# Minibinder variants against a toxin-antitoxin translational repressor

The target is the cytotoxic translational repressor of a toxin-antitoxin stability system from Actinomycetota.

Target sequence: MPTYESLAHFLRDWKGLTAAQKTAFLVAVAQFVADLRAGQGFRRGLRAKRMQGHPDIWEMTWAPDGRATFSYGTTPQHGEPHIVWRRIGTHDIFGRP

Starting binder and first template: MKKYKSFEGIIYYLGKYLAKFAEKNGDKDDTFFDYEKLDSKTRKKIQKAAKKAMKIFDEEEKEQ

The two are predicted to dock like this:
């Protein structure tokens, strides 16, 4: 099972979301994790891609205006991806990844 | 002690809705389960399950 950790910025961003927004992210994360486990890349609707100008930072989509950024970290479990959640919010977070 | 979490808790509560959605739609490779585009009946069911997953995630927030 993939693992994750969250940066302090992510946790602060998270506190600012509505319950509906948090739900939408978690639904998207369930799909995100299924694709990580399948090892075939992310489904098109997640729009997962590297950020322009930040080759180690990735972005994903969890709602029409909902975005999150992440990086891959050192895995604590051999063979399992490790996700570091960086920011969550609207597309404006791309100025502060 | 490493400050990491398993995605297992989130998948436990929400993964069954992904499987059910893929079964109904028949195209799992391009199927995106966009919560905001679902009908209100389906959203309410998912919101109830997500409330439990949200508590796990919120508890992890407090630990950090």
């Amino acid at each position: 099972m993939p693992t994750y950790e969250s940066l302090a910025h992510f946790l602060r961003d998270w506190k600012g979301l509505t319950a509906a927004q948090k739900t939408a992210f978690l639904v998207a994360v369930a799909q995100f994790v299924a694709d990580l486990r399948a090892g075939q890349g992310f489904r098109r609707g997640l729009r997962a891609k590297r950020m322009q100008g930040h080759p180690d930072i990735w972005e994903m989509t969890w709602a029409p205006d909902g975005r999150a950024t992440f990086s891959y970290g050192t895995t604590p479990q051999h063979g399992e991806p490790h996700i570091v959640w960086r920011r969550i919010g609207t597309h404006d977070i791309f100025g502060r990844p | 002690m490493k400050k990491y979490k398993s995605f297992e808790g989130i998948i436990y509560y929400l993964g069954k809705y992904l499987a059910k959605f893929a079964e109904k739609n028949g195209d799992k490779d391009d199927t995106f389960f966009d919560y905001e585009k679902l009908d209100s009946k389906t959203r309410k069911k998912i919101q109830k399950a997500a409330k439990k997953a949200m508590k796990i995630f919120d508890e992890e927030e407090k630990e950090q």

All structures and outcomes here are computed predictions; no binding was measured.

## Variant 1

Asp30Glu and Phe32Thr alter the binder's central loop, where Asp30 forms a salt bridge with target Arg44 and Phe32 rests on target Gly45. No real effect on affinity is expected, and the template stays. Thr32 keeps its contact while Glu30 loses the bridge, suggesting that this charge pair contributes little.

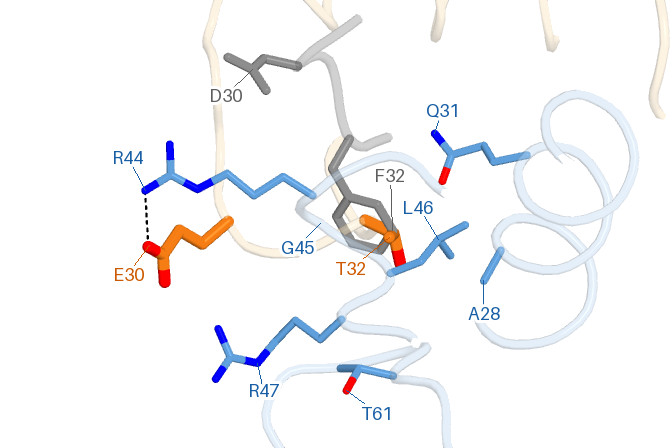
Phe32Thr and Asp30Glu near target Arg44 and Gly45, with old side chains gray, new ones orange and target residues blue. These views use one predicted model apiece and draw its polar contacts as dashes; the text counts only contacts that most of the models share.

## Variant 2

Lys5Phe replaces a loop residue paired backbone to backbone with target Tyr4; Tyr35Ile replaces one against target Thr23 and Ala24. The variant is predicted to associate about as readily as the template and is dropped. Ile35 shifts to target Val27. Phe5 preserves the pairing, presumably because it needs no particular side chain.

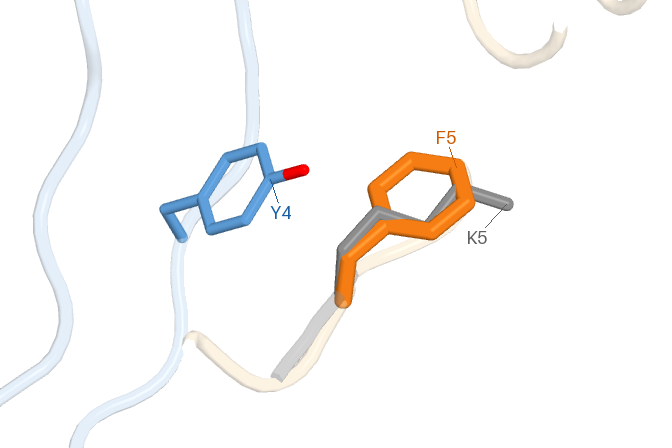
Lys5Phe beside target Tyr4.

## Variant 3

Lys5Leu, beside target Tyr4, accompanies Phe7Met in helix 1. Phe7 nestles between the target's first four residues and its Val29, Val33, Ile83 and Trp85. The predicted outcome is a loss against the template. Met7 misses target Met1 and Val29, so a flexible chain may fill this hydrophobic pocket less well than a ring.

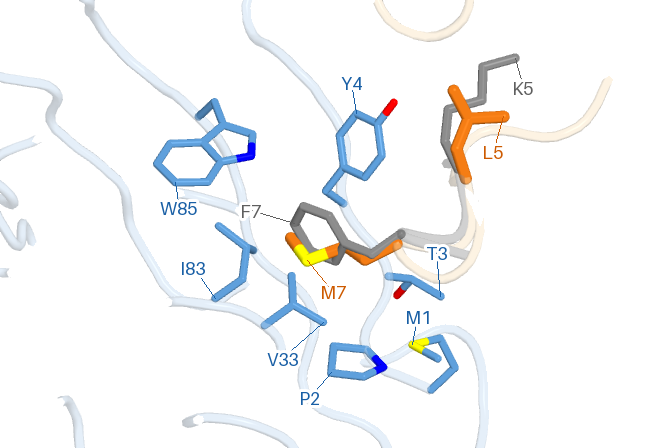
Phe7Met and Lys5Leu with target Tyr4, Val33 and Trp85.

## Variant 4

Tyr4Ser removes a loop ring from target Thr3 and Pro76, Phe7Glu changes the pocket residue, and Glu36Asp shortens a loop residue with no stable partner. The modelled variant binds far less favorably than the template. No reliable bound arrangement emerges, so contacts cannot explain why, though burying a charge in that pocket is probably costly.

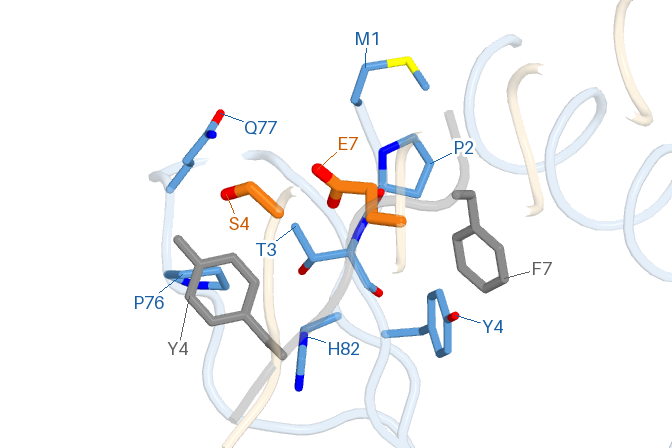
Phe7Glu and Tyr4Ser near target Thr3, Tyr4 and Pro76.

## Variant 5

Phe7Val shrinks the pocket residue, and Phe32Tyr adds a hydroxyl beside target Gly45. The modelled complex is less stable than the template's. Tyr32 moves to target Ala63 and Pro64. Val7 reaches only target Pro2, Tyr4 and Val33, likely leaving the pocket underfilled.

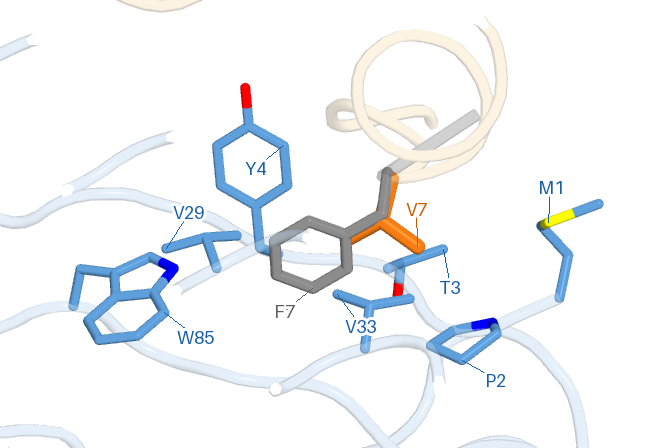
Phe7Val with target Pro2, Tyr4 and Val33.

## Variant 6

Phe57Leu replaces a helix 2 ring lying against target Tyr4, Phe10 and Trp14; Gln64Phe changes the tail beside target Leu11. The pair counts as roughly neutral for predicted binding and is not kept. Phe64 retains its partner and Leu57 loses only target Phe10, so this ring seems dispensable.

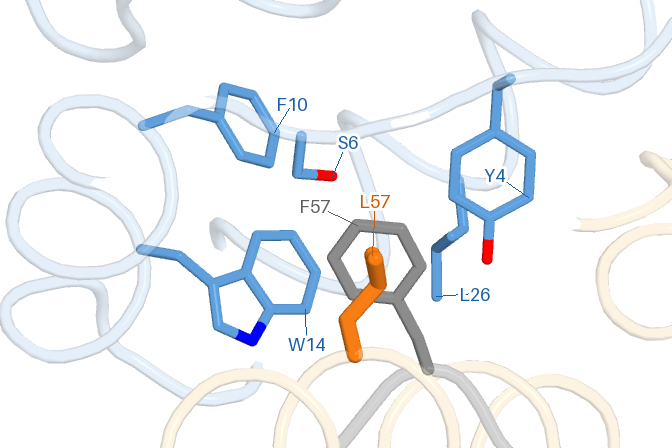
Phe57Leu among target Tyr4, Phe10 and Trp14.

## Variant 7

Leu14Phe enlarges a helix 1 contact with target Leu26, Phe32Gln changes the residue on target Gly45, and Phe57Val trims the ring facing the target's aromatic patch. Little change in affinity is expected, so the template stands. Phe14 and Gln32 keep their partners. Val57 touches only target Trp14, again suggesting a tolerant position.

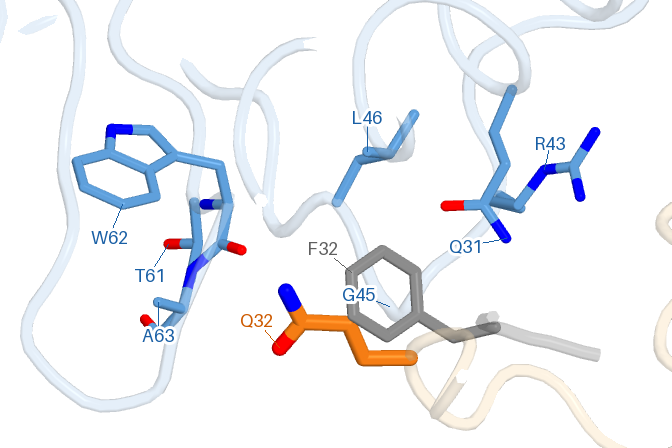
Phe32Gln near target Gly45 and Thr61.

## Variant 8

Lys5Leu, beside target Tyr4, joins Leu18Phe in helix 1, where leucine meets target Ala30 and Gln31. The variant is predicted to associate less readily than the template. Leu5 keeps the backbone pairing, but Phe18 loses target Ala30 and the bridge to target Arg44 breaks. The ring may fit poorly between helices, although Lys5Leu could share the blame.

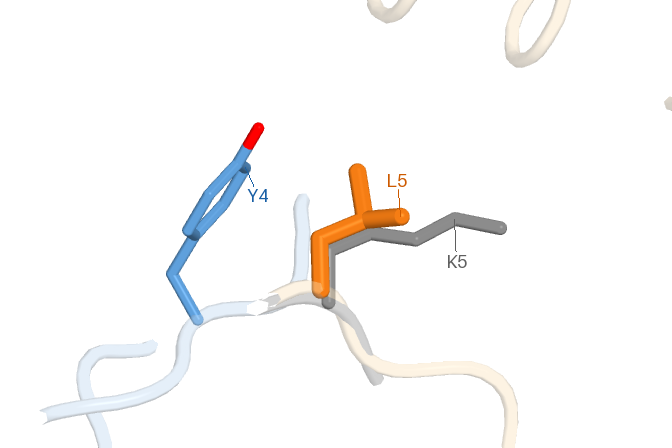
Lys5Leu beside target Tyr4.

## Variant 9

Thr31Ile changes a loop residue grazing target Gln31 and Arg43; Glu61Leu removes a helix 2 charge beside target Leu11 and Lys15. Predicted binding is a wash, leaving the template unchanged. Leu61 meets hydrophobic target Phe10, Leu11 and Trp14, but lost packing at binder Ile10 and Leu18 may offset that match.

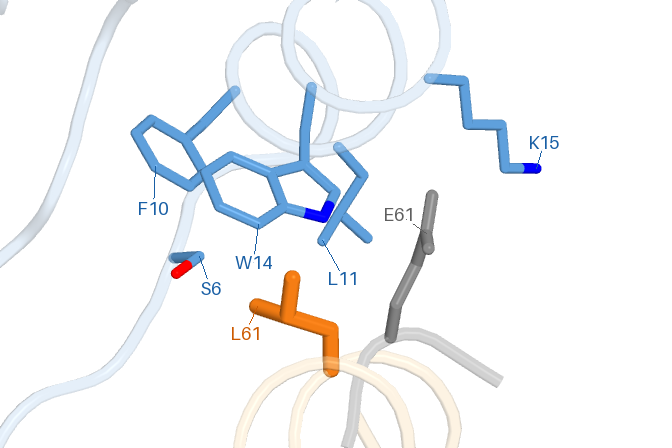
Glu61Leu with target Phe10, Leu11 and Trp14.

## Variant 10

Tyr4Lys replaces the ring on target Thr3 and Pro76, together with Glu61Leu beside target Leu11 and Lys15. The modelled variant binds more favorably and becomes the template. Lys4 hydrogen-bonds to the backbone of target Thr74 and lies against target His82, while Leu61 again covers the hydrophobic patch. Variant 9 points to lysine's long, amine-tipped chain as the difference, though neither swap is tested alone.

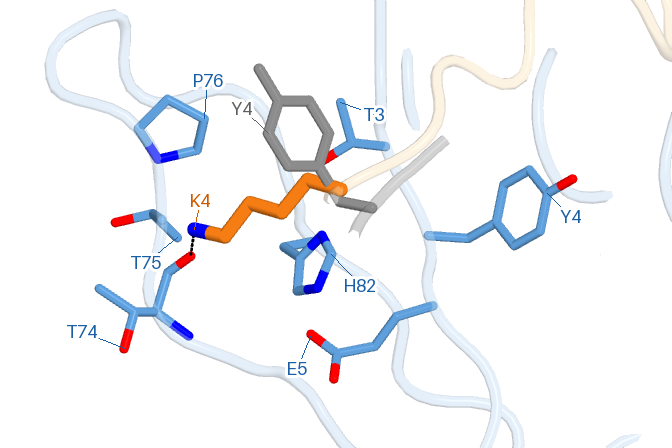
Tyr4Lys near target Thr74, Pro76 and His82.

## Variant 11

Lys5Phe, beside target Tyr4, comes with Phe33Arg, at a loop residue that touches and hydrogen-bonds to target Gln31. Modelled stability is essentially unaffected, and the template stays. Phe5 keeps the pairing and Arg33 moves to target Gly45, suggesting an adaptable loop.

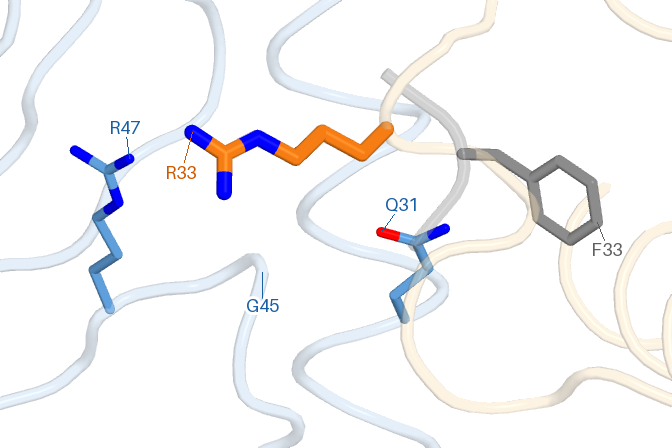
Phe33Arg near target Gln31 and Gly45.

## Variant 12

Lys5Phe and, in helix 2, Glu60Asn alter two residues that touch and hydrogen-bond to target Tyr4. Thr31Glu replaces one whose backbone bonds to target Arg43. The trio is a winner for predicted binding and becomes the template. Both positions still bond to target Tyr4, while Glu31 only brushes target Gly45. Added packing by binder Phe7, Ile10 and Leu18 may help, but Leu14 loses contacts and no single swap earns credit.

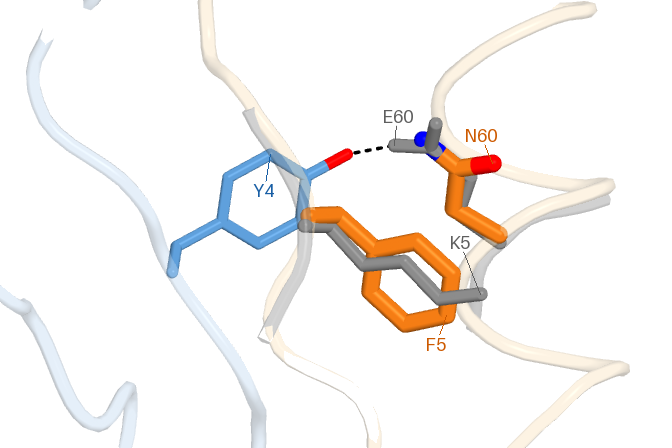
Lys5Phe and Glu60Asn around target Tyr4.

## Variant 13

Phe7Leu takes the ring from the pocket, and Leu61Phe puts one where leucine meets target Phe10, Leu11 and Trp14. The expected effect on affinity is strongly detrimental. Phe61 keeps those partners and adds target Ser6, whereas Leu7 loses several, including target Ile83 and Trp85, making it the likelier cause. Binder Lys4 also loses its hydrogen bond.

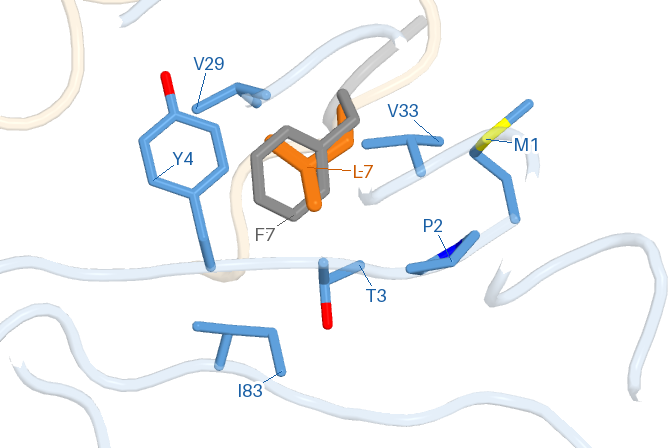
Phe7Leu with target Tyr4, Val33 and Ile83.

## Variant 14

In helix 1, Tyr17Ala trims a residue without lasting contacts, and Phe21Tyr alters one on target Val27 and Gln31. Phe32Met replaces a ring now lying along target Thr61 to Pro64. Predicted association is weaker than the template's. Met32 trades target Pro64 for Gly45, and Tyr21 disengages, perhaps because its hydroxyl fits poorly.

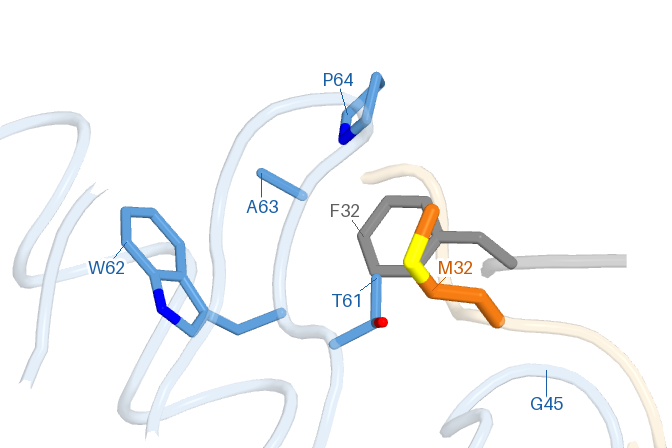
Phe32Met near target Gly45, Thr61 and Trp62.

## Variant 15

Phe32Pro replaces that same loop ring, and Asp58Glu lengthens a helix 2 residue hydrogen-bonded to target Trp14. The predicted outcome is a gain, and both swaps enter the template. Pro32 touches target Thr61, Ala63 and Pro64. Glu58 keeps its bond, leans on that tryptophan and forms a salt bridge with target Lys22. Longer reach, a stiffer loop or both may be responsible.

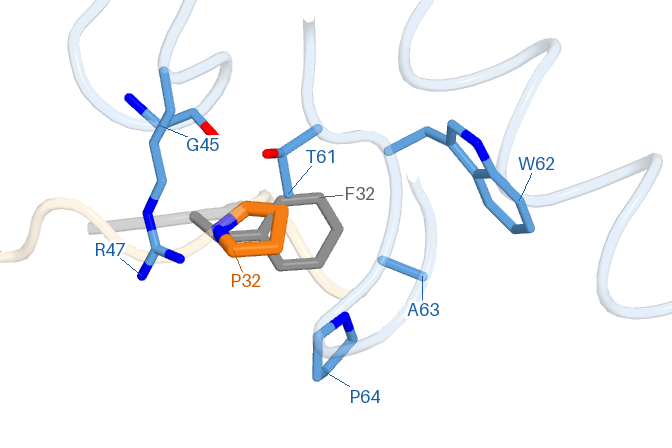
Phe32Pro with target Thr61, Ala63 and Pro64.

## Variant 16

Lys2Arg changes a residue bonded to target Ser6's backbone, Glu8Lys reverses a charge beside target Met1, and Asp30Glu lengthens a contact with target Arg44 and Arg47. The modelled variant binds less favorably than the template. Arg2 and Glu30 form salt bridges with target Glu5 and Arg44, which may not repay the lost hydrogen bonds to target Ser6 and Arg47.

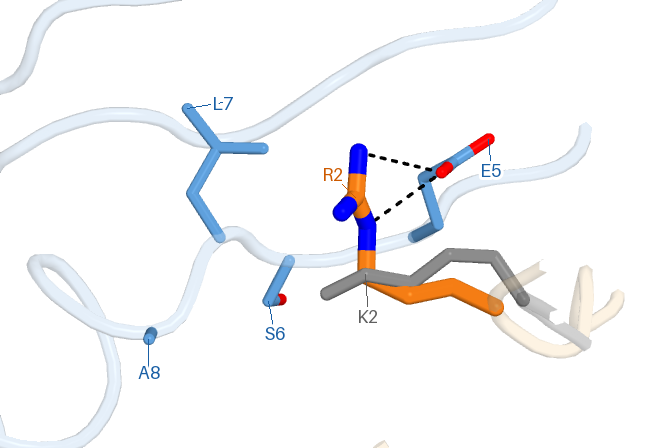
Lys2Arg near target Glu5, Ser6 and Leu7.

## Variant 17

Leu18Ile reshapes a contact with target Ala30 and Ala34, Ala22Glu adds charge near target Arg43, and Asp30Glu recurs beside target Arg44 and Arg47. The set loses to the template in predicted binding. Glu22 bonds to target Gln31 and Arg43, but Ile18 shifts to target Val27 and Gln31. Disturbed helix 1 packing plausibly outweighs the polar gains.

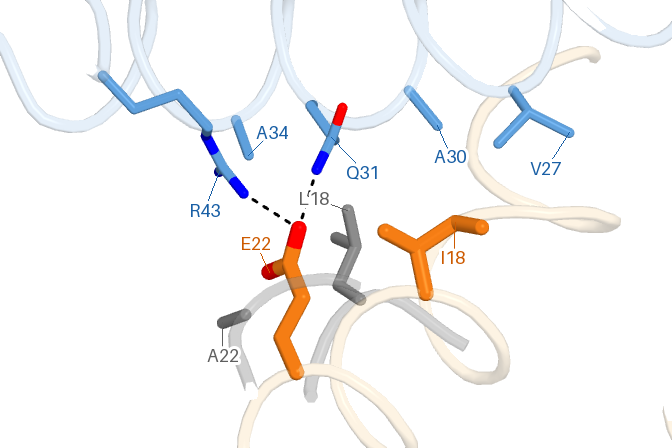
Leu18Ile and Ala22Glu with target Val27, Gln31 and Arg43.

## Variant 18

Glu8Lys sits beside target Met1, Ile11Leu against target Met1, Ala30 and Val33, and Met54Val in helix 2 against target Lys22 and Leu26. The modelled complex is about as stable as before, so the template stays. All these contacts persist and Val54 adds target Thr23, suggesting that similar aliphatic chains suffice at binder positions 11 and 54.

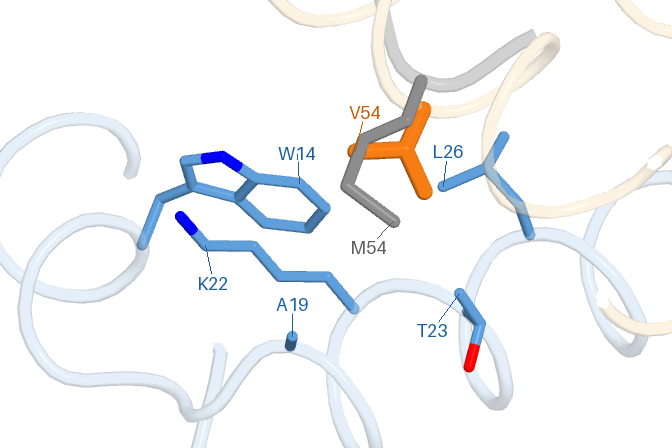
Met54Val with target Lys22, Thr23 and Leu26.

## Variant 19

Lys4Asn shortens the residue bonded to target Thr74, Leu14Tyr enlarges one on target Leu26 and Ala30, and Phe21Asn removes the ring on target Val27 and Gln31. Expected affinity falls far below the template's. Asn4 bonds to target His82 instead, Tyr14 keeps only target Leu26, and Asn21 makes no lasting contact. Lost reach and lost hydrophobic packing may both contribute.

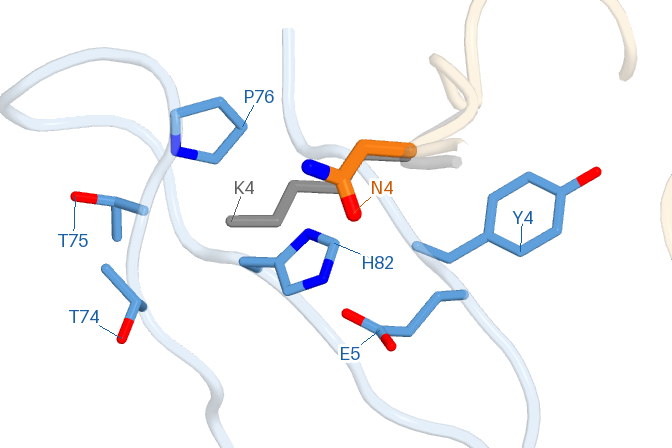
Lys4Asn near target Thr74, Pro76 and His82.

## Best design

Variant 15 is best overall, with predicted binding far better than the start. It carries Tyr4Lys, Lys5Phe, Thr31Glu, Phe32Pro, Asp58Glu, Glu60Asn and Glu61Leu.

Final sequence: MKKKFSFEGIIYYLGKYLAKFAEKNGDKDDEPFDYEKLDSKTRKKIQKAAKKAMKIFEENLKEQ

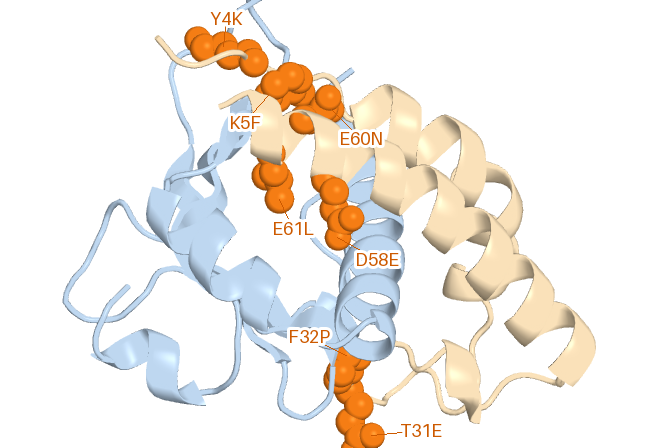
The final complex, with the target pale blue, the binder pale orange and changed side chains as orange spheres.

## What the target wants

The predictions most consistently favor binder Phe7 in the pocket lined by target Val33, Ile83 and Trp85. Every variant replacing it fares worse, though each carries other swaps. Along helix 1, they also favor Leu18 and Phe21 against the target's helix, while position 5 pairs with target Tyr4 through its backbone.

The favored combinations place Lys4 within reach of target Thr74, Pro32 against the target's Thr61 to Pro64 stretch, Glu58 between target Trp14 and Lys22, and Leu61 on the hydrophobic patch around target Phe10. Binder positions 11, 54 and 57 tolerate other nonpolar side chains.

The predictions argue against small, flexible or charged replacements for binder Phe7, polar groups at position 21, and surface salt bridges gained at the expense of existing packing or hydrogen bonds.